# Shaping a minibinder against a response regulator receiver domain

The starting design is a helical minibinder of 65 residues. It lays its second and third helices, and the loop between them, against a response regulator receiver domain-containing protein from Burkholderiaceae. Every structure and binding effect described here is computed, not measured.

Target sequence: MAQTKQILLVDDQADAIDALAMLLELDGHGVRTAYSGADALAVVETFIPDVALIDVSMPDMSGMHLVQLLRSNPALANTRLIALTGYAGDADKKKAAEAGFDAHVTKPVSMDQLTRLVAEAGGDRPAT

Starting binder: PSYEEEIAEIAKENGISPRNEKKLIKLVENFFFPPDSKGSEEEQKKAVREFLEFLRKLFKRRREQ

Computed backbone of the complex, before any changes:
């Protein structure tokens, strides 16, 4: 039986991310959404996720800047931070890791990969 | 059938509101056909097929509970 996770989704495409939240809630998870970096910072004041999926191309604050702020928050020390990007070059993966992301999901999204990354959250982080 | 038609069928079978059906279509548009995607059409089609399979399995489990 899959374990419930607390999930934060950060993406400025509200209808798209609301749909993903609905599916993850139906799959048994606790989910909160944020539509900007500022919204995400407000959400984590009262919600400590096991995993956050963050679109790195948001207009008001890049996901790279957001992840640095989240990583500096000791309450989120065990939160797995996953970057969602449109392309997966080696340079982009290196930038995401240097910014503080634990993993990287590229579009088009693999639901198998996303499901696996969520399931792995909330424990000791594996070696890369 | 197009992915919109398959999502509509899944939504009808599972009592998904028209508003939530529209949101599922937006999810596919943004996560599987991003505006700057110049990549493989086959990768996009495969990802959409896997997503539709995920939806069907998710809702099947919900109906059987």
């Amino acid at each position: 039986m899959a374990q419930t996770k607390q999930i934060l989704l950060v993406d400025d495409q509200a209808d798209a991310i609301d749909a993903l939240a609905m599916l993850l809630e139906l799959d048994g998870h606790g989910v909160r959404t944020a539509y900007s970096g500022a919204d995400a910072l407000a959400v984590v004041e009262t919600f400590i996720p096991d995993v956050a999926l963050i679109d790195v191309s948001m207009p008001d604050m890049s996901g790279m800047h957001l992840v640095q702020l989240l990583r500096s928050n000791p309450a989120l020390a065990n939160t797995r931070l996953i970057a969602l990007t449109g392309y997966a070059g080696d340079a982009d993966k290196k930038k995401a890791a240097e910014a503080g992301f634990d993993a990287h999901v590229t579009k088009p999204v693999s639901m198998d990969q996303l499901t696996r990354l969520v399931a792995e959250a909330g424990g000791d982080r594996p070696a890369t | 059938p197009s992915y919109e038609e398959e999502i509509a069928e899944i939504a009808k079978e599972n009592g998904i509101s028209p508003r939530n059906e529209k949101k599922l279509i937006k999810l596919v548009e943004n996560f599987f056909f991003p505006p700057d995607s110049k990549g493989s059409e086959e990768e996009q089609k495969k990802a959409v097929r896997e997503f539709l399979e995920f939806l069907r399995k998710l809702f099947k489990r919900r109906r059987e509970q």

Binder helix 2 runs along the target helix spanning Asp15 to Leu23 and reaches the target loop at Lys107 to Val109. Helix 3 covers target Leu23, Leu26 and Met111. Each variant is made from, and compared with, the best design so far, called the incumbent. Replacements are always in the binder, and carry forward only when a variant becomes the incumbent.

## Along helix 2

Q: Binder Lys22 has no steady contact with the target. Would the Lys22 to Arg variant be a stronger or a weaker candidate?

A: Neither; its predicted binding is about the same, so the starting design stays. Arginine also finds no partner, and binder Asp36 leaves target Tyr87. Keeping the charge at a position outside the interface probably changes little.

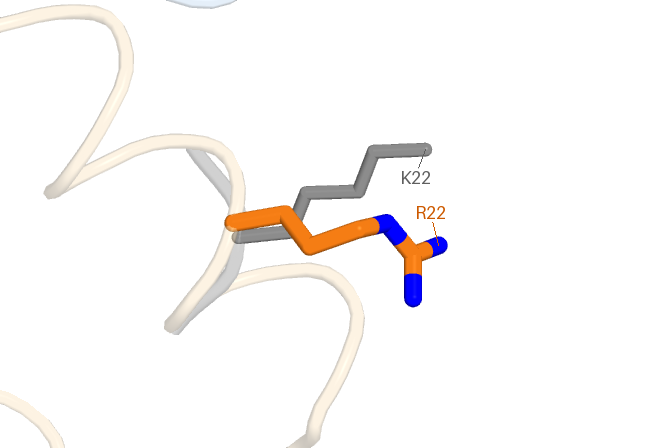
Lys22 to Arg, with the old side chain gray and the new one orange; target residues, blue in close-ups, are too distant to appear here. These views use one predicted model apiece and draw its polar contacts as dashes; the description keeps to bonds found in a majority of the models.

Q: Binder Lys23 lies against target Asp15, Asp18 and Ala19, forming a salt bridge with Asp18, while Pro34 touches target Lys107. True or false: Lys23 to Val with Pro34 to Ala weakens binding.

A: True, predicted binding is far weaker. Ala34 still touches Lys107, but Val23 keeps only Ala19, and binder Asn20 and Lys26 lose their contacts. The missing salt bridge is a plausible cause, though neither replacement is tested alone.

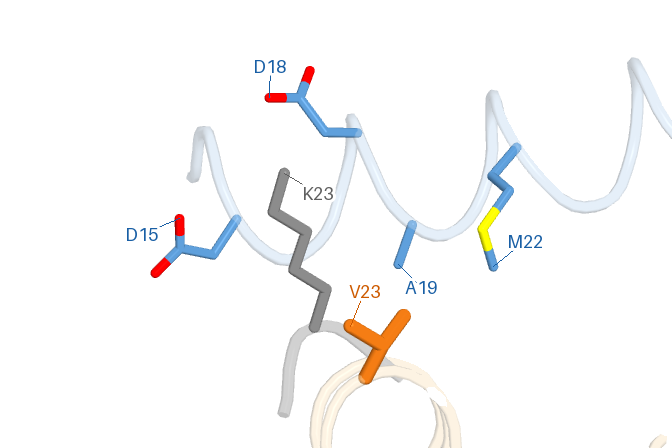
Lys23 to Val, beside target Asp15, Asp18, Ala19 and Met22.

Q: Binder Lys26 touches target Asp15 and Ala16, and Leu27 rests on target Ala16, Ala19 and Leu20. Would ordering Lys26 to Met with Leu27 to Pro give me a better binder?

A: No, a far worse one is predicted. The variant has no reliable placement on the target, so its contacts are unknown. Proline lacks the backbone NH a helix needs and may disrupt helix 2, although methionine could contribute.

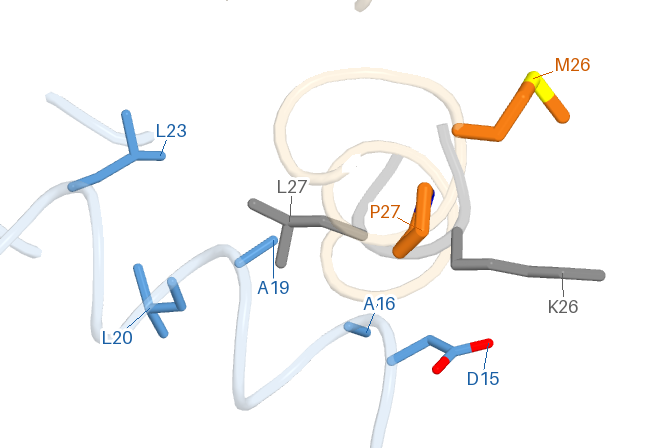
Leu27 to Pro and Lys26 to Met, with target Asp15, Ala16, Ala19, Leu20 and Leu23.

Q: Binder Asn30 touches target Gln13 and Ala16 and makes a backbone hydrogen bond to Lys107. Would Asn30 to Tyr make a stronger or a weaker candidate?

A: Stronger, by prediction, and it becomes the incumbent. Tyr30 hydrogen-bonds to target Asp11, Asp55 and Lys107 and lies against Gln13, Ala16 and Leu84. The ring seems to bury more surface while delivering its hydroxyl to acidic groups beyond asparagine's reach.

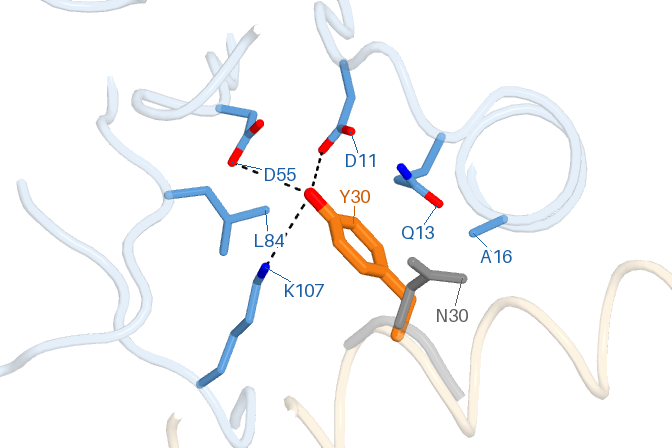
Asn30 to Tyr, among target Asp11, Gln13, Ala16, Asp55, Leu84 and Lys107.

Q: Binder Phe31 nestles against target Leu20, Val109 and Met111, and its backbone hydrogen-bonds to that of Val109. True or false: Phe31 to Leu strengthens binding.

A: False, modelled binding weakens. Leu31 keeps the backbone bond but loses the packing, suggesting that it is too small for this hydrophobic hollow.

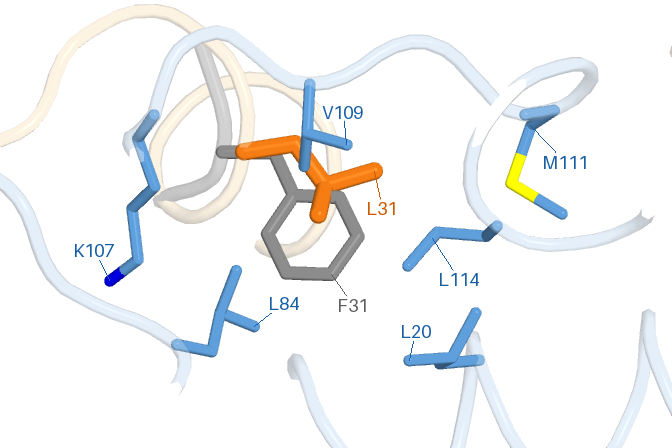
Phe31 to Leu, with target Leu20, Leu84, Val109 and Met111.

Q: Binder Lys26 touches target Asp15 and Ala16, while Tyr30 bonds to target Asp11, Asp55 and Lys107. Would Lys26 to Arg with Tyr30 to Asn give me a better binder than I have now?

A: No, a worse one is expected. Arg26 touches only Asp15, and Asn30 reaches neither Asp11 nor Asp55. Losing tyrosine could explain the result, leaving arginine's effect uncertain.

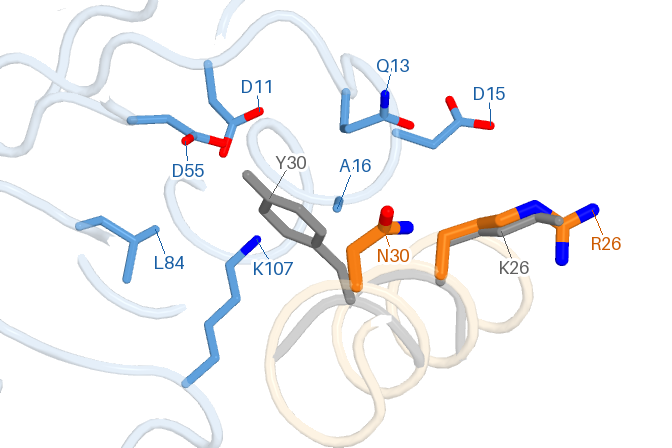
Tyr30 to Asn and Lys26 to Arg, with target Asp11, Asp15, Ala16, Asp55 and Lys107.

Q: Would Lys26 to Val alone, at the same spot beside target Asp15 and Ala16, make a stronger or a weaker candidate?

A: Weaker, as computed. Valine touches the same residues, so the contacts do not explain it. Losing positive charge near Asp15 may matter, as may valine's poor fit to helices.

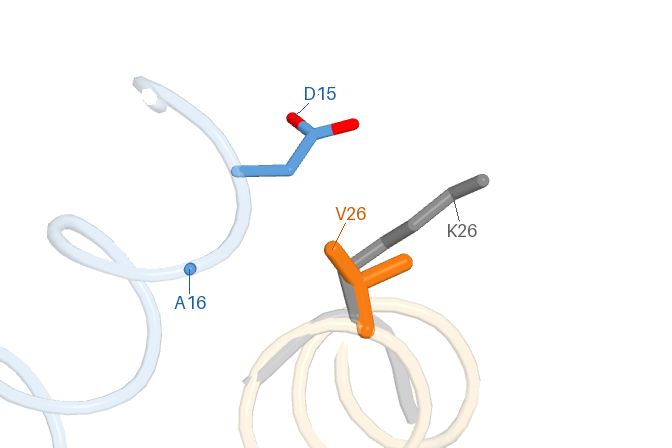
Lys26 to Val, beside target Asp15 and Ala16.

Q: Binder Leu24 sits against target Met22 and Leu23. True or false: Leu24 to Tyr makes a weaker binder.

A: True, and the predicted loss is large. Tyr24 touches target Ala19 and Met22 but leaves Leu23, as does binder Leu55, and Tyr30 slips off target Leu84. The bulky ring may disturb how both helices settle.

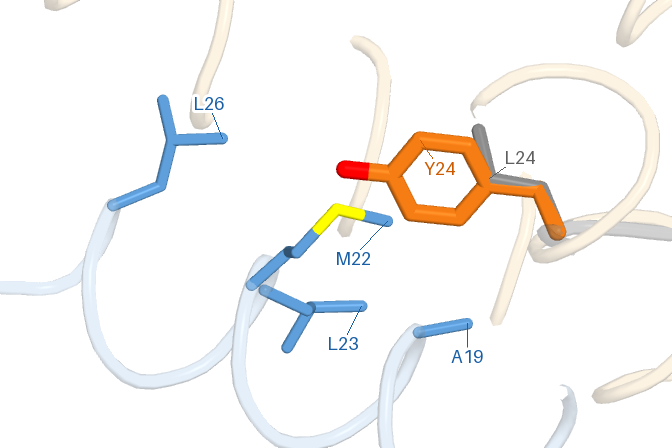
Leu24 to Tyr, with target Ala19, Met22, Leu23 and Leu26.

## Helix 3 and the aromatic end of helix 2

Q: Binder Tyr30 reaches target Asp11 and Asp55, and Arg62 leans on target Leu26. Would ordering Tyr30 to Asn with Arg62 to Ala give me a better binder?

A: No, the prediction is a worse binder. Asn30 gives up the bonds to those aspartates, and Ala62 only grazes Leu26. Removing tyrosine is again a likely cause, and alanine's share is unknown.

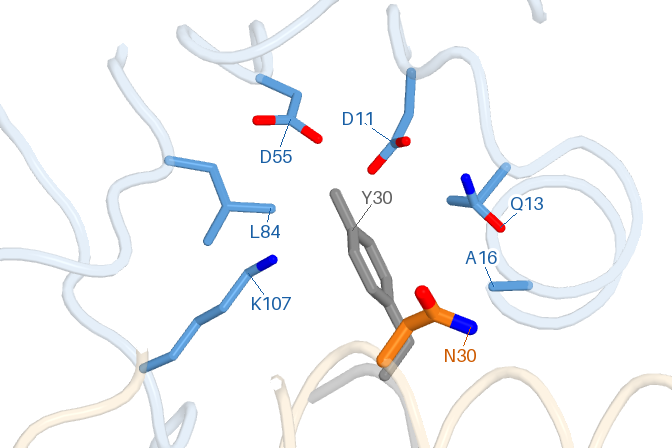
Tyr30 to Asn, with target Asp11, Gln13, Asp55, Leu84 and Lys107.

Q: On helix 3, Leu55 covers target Leu23 and Phe59 covers target Leu26. Would Leu55 to Ala with Phe59 to Ser be a stronger or a weaker candidate?

A: Weaker, the modelling suggests. Neither small side chain keeps a steady contact. Together they probably leave the target's leucines less well buried.

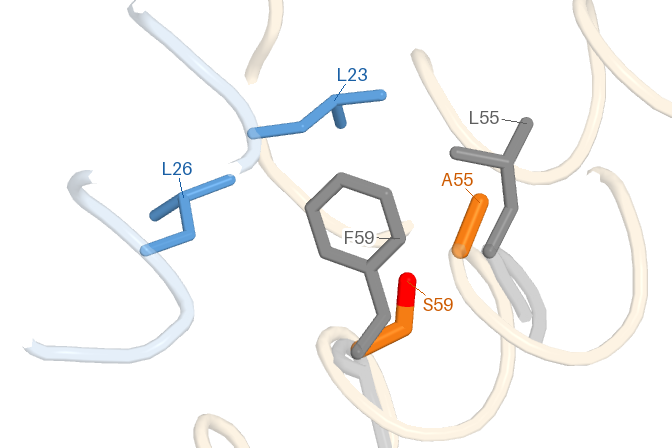
Phe59 to Ser and Leu55 to Ala, opposite target Leu23 and Leu26.

Q: Binder Phe31 contacts target Leu20, Val109 and Met111, and Arg62 contacts target Leu26. True or false: Phe31 to Tyr with Arg62 to Lys weakens binding.

A: True, computed binding is weaker. Lys62 still touches Leu26. Tyr31 leaves Leu20 and Met111 and hydrogen-bonds to target Asp11, while binder Tyr30 loses Asp11 and Leu84. The tyrosines may compete for one site, though Lys62 cannot be ruled out.

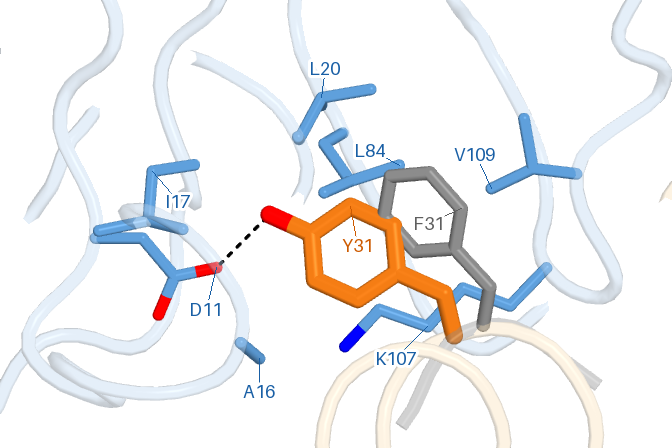
Phe31 to Tyr, with target Asp11, Ala16, Leu20, Leu84 and Val109.

Q: Binder Phe32 rests on target Pro108 and Val109, and Glu50 sits near the like charge of target Asp112. Would Phe32 to Leu with Glu50 to His give me a better binder?

A: No, it is predicted to be far worse. Leu32 scarcely reaches the target loop, His50 has no steady partner, and binder Tyr30 and Phe54 lose target Leu84 and Thr115, respectively. Lost packing may outweigh any relief of repulsion, but the two replacements cannot be separated.

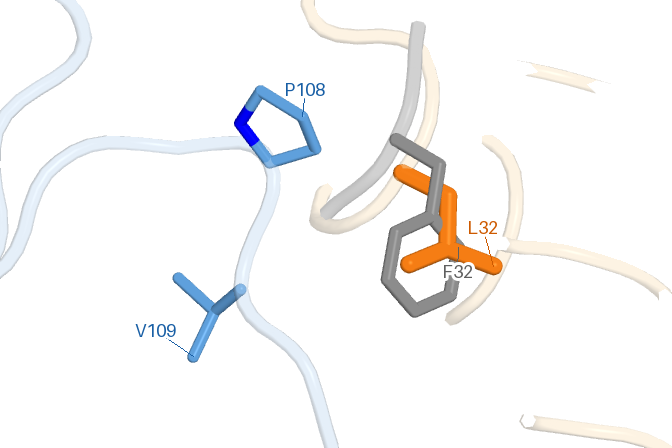
Phe32 to Leu, beside target Pro108 and Val109.

Q: Binder Phe31 sits among target Leu20, Val109 and Met111. Would the Phe31 to Trp variant be stronger or weaker?

A: Weaker, by prediction. Trp31 touches target Leu20, Leu84 and Lys107 but loses the backbone bond to Val109, and binder Tyr30 comes off Leu84. The larger ring seems to fit only by unsettling its surroundings.

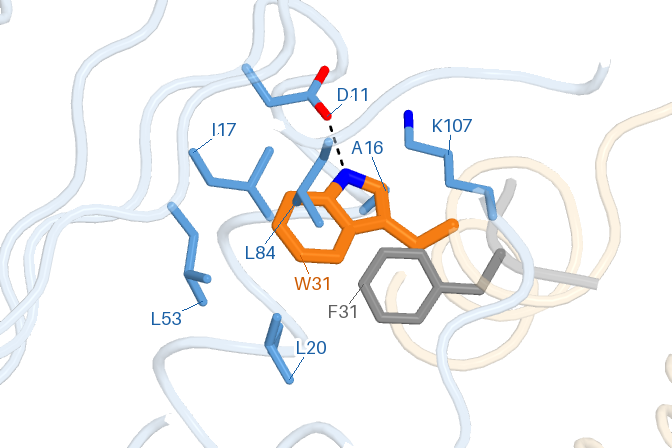
Phe31 to Trp, with target Asp11, Ile17, Leu20, Leu84 and Lys107.

Q: Binder Phe32 lies on target Pro108 and Val109. True or false: Phe32 to Trp makes a stronger binder.

A: False, predicted binding is far weaker. Trp32 keeps those partners, adds target Met111 and hydrogen-bonds to the Val109 backbone, while binder Phe54 loses target Thr115. These contacts do not account for so large a drop; strain from the bigger ring is one possibility.

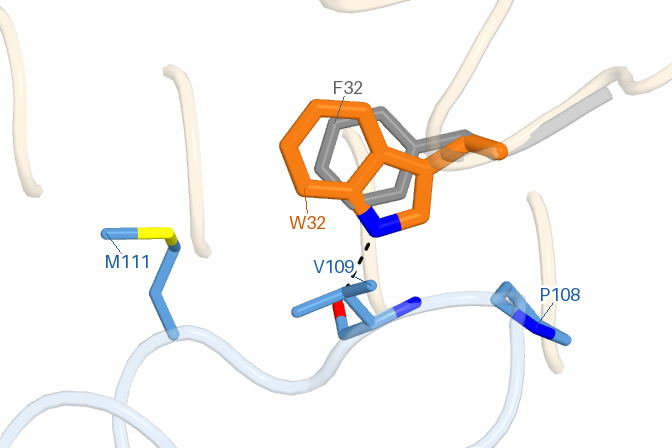
Phe32 to Trp, with target Pro108, Val109 and Met111.

## The connecting loop and its flanking helices

Q: Binder Pro34 touches target Lys107, and Leu55 touches target Leu23. Would ordering Pro34 to Asp with Leu55 to Met give me a better binder?

A: Yes, a better one is predicted, and both replacements join Tyr30 in the incumbent. Asp34 forms a salt bridge with Lys107. Met55 stays on Leu23, which binder Phe59 now also reaches, while Arg62 leaves target Leu26. The charge pair, the adjusted packing or both could be responsible.

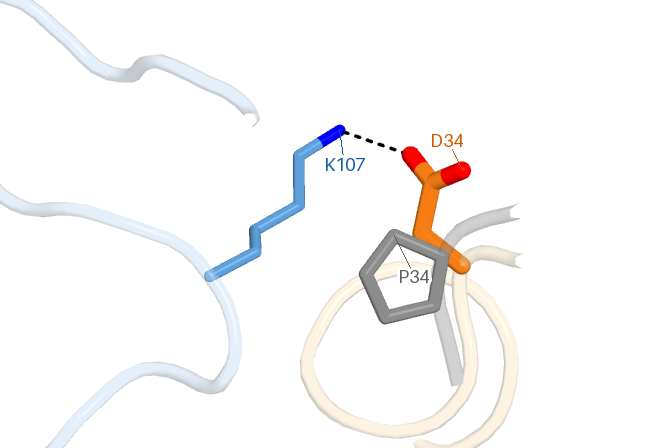
Pro34 to Asp, beside target Lys107.

Q: Gly39, in the binder loop, just brushes target Pro108. Would Gly39 to Ala make a stronger or a weaker candidate?

A: Neither; it is modelled as about equivalent and is not kept. Ala39 settles against Pro108 and binder Arg62 regains target Leu26, but these peripheral contacts apparently add little.

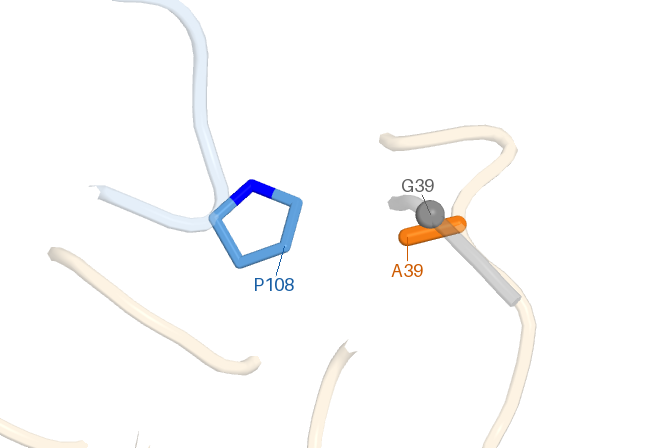
Gly39 to Ala, beside target Pro108.

Q: Binder Phe31 still contacts target Leu20, Val109 and Met111. True or false: Phe31 to Leu weakens the new incumbent.

A: True, expected binding falls here too. Leu31 touches Val109 and keeps the backbone bond, but misses Leu20 and Met111. Again the hollow appears underfilled.

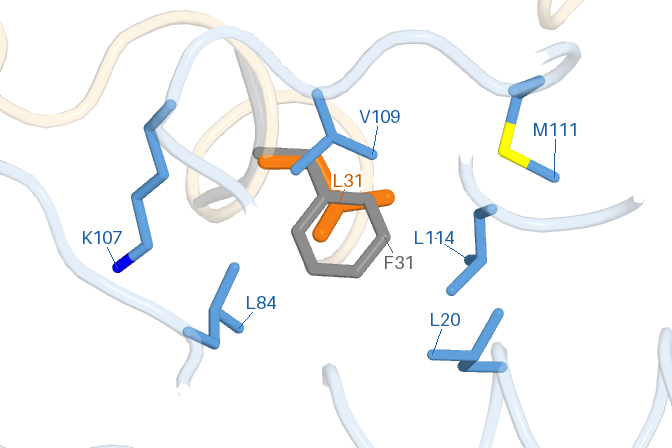
Phe31 to Leu, among target Leu20, Leu84, Val109, Met111 and Leu114.

Q: Binder Tyr30 now bonds to target Asp11 and Asp55 and touches Gln13, Ala16 and Leu84. Would Tyr30 to Asn alone give me a better binder?

A: No, a worse one is computed. Asn30 makes a backbone bond to target Lys107 but loses Asp11, Asp55 and Leu84. This isolated reversal supports the idea that tyrosine's reach matters.

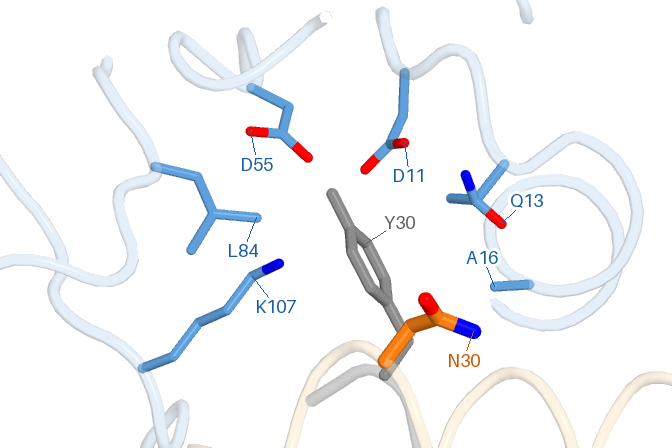
Tyr30 to Asn, among target Asp11, Gln13, Ala16, Asp55, Leu84 and Lys107.

Q: Phe51, on binder helix 3, spans target Leu23 and Met111. Would Phe51 to Leu make a stronger or a weaker candidate?

A: Weaker, the prediction says. Leu51 hardly reaches either residue, and binder Phe31 shifts away from Met111 toward target Asp11, Ile17 and Leu84. The Phe51 ring probably both covers the target and helps position its neighbors.

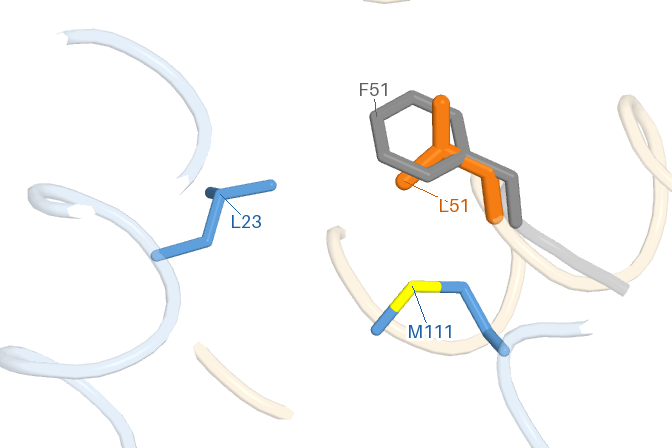
Phe51 to Leu, with target Leu23 and Met111.

## The whole interface

The best design overall carries Asn30 to Tyr, Pro34 to Asp and Leu55 to Met. It is predicted to bind far better than the start, and its interface is modelled with confidence.

Final binder: PSYEEEIAEIAKENGISPRNEKKLIKLVEYFFFDPDSKGSEEEQKKAVREFLEFMRKLFKRRREQ

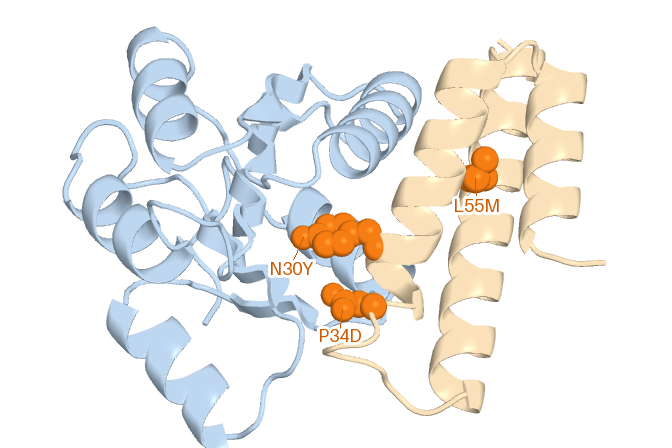
The final complex, with the target pale blue, the binder pale orange and the side chains that differ from the start as orange spheres.

## What this target wants

The predictions favor an aromatic cluster at the end of binder helix 2. Tyrosine at position 30 reaches target Asp11 and Asp55, and is the one gain traced to a single replacement. Phenylalanine at 31 fits among target Leu20, Val109 and Met111, and phenylalanine at 32 covers target Pro108 and Val109.

They also favor hydrophobic cover over the target's Leu23, Leu26 and Met111, supplied by binder Leu24, Phe51 and sizeable nonpolar side chains at 55 and 59. Around the edge, complementary charges appear useful: binder Lys23 and Lys26 near target Asp18 and Asp15, and binder Asp34 against target Lys107. The evidence for binder positions 23, 34, 55 and 59 comes only from paired replacements.

The predictions argue against shrinking binder Phe31 or Phe51 to leucine, putting tryptophan at 31 or 32, and placing tyrosine at 24. Tyrosine at 31 and proline within helix 2 are probably also best avoided. Added contacts alone do not ensure better predicted binding; the side chain's size and chemistry need to match the site.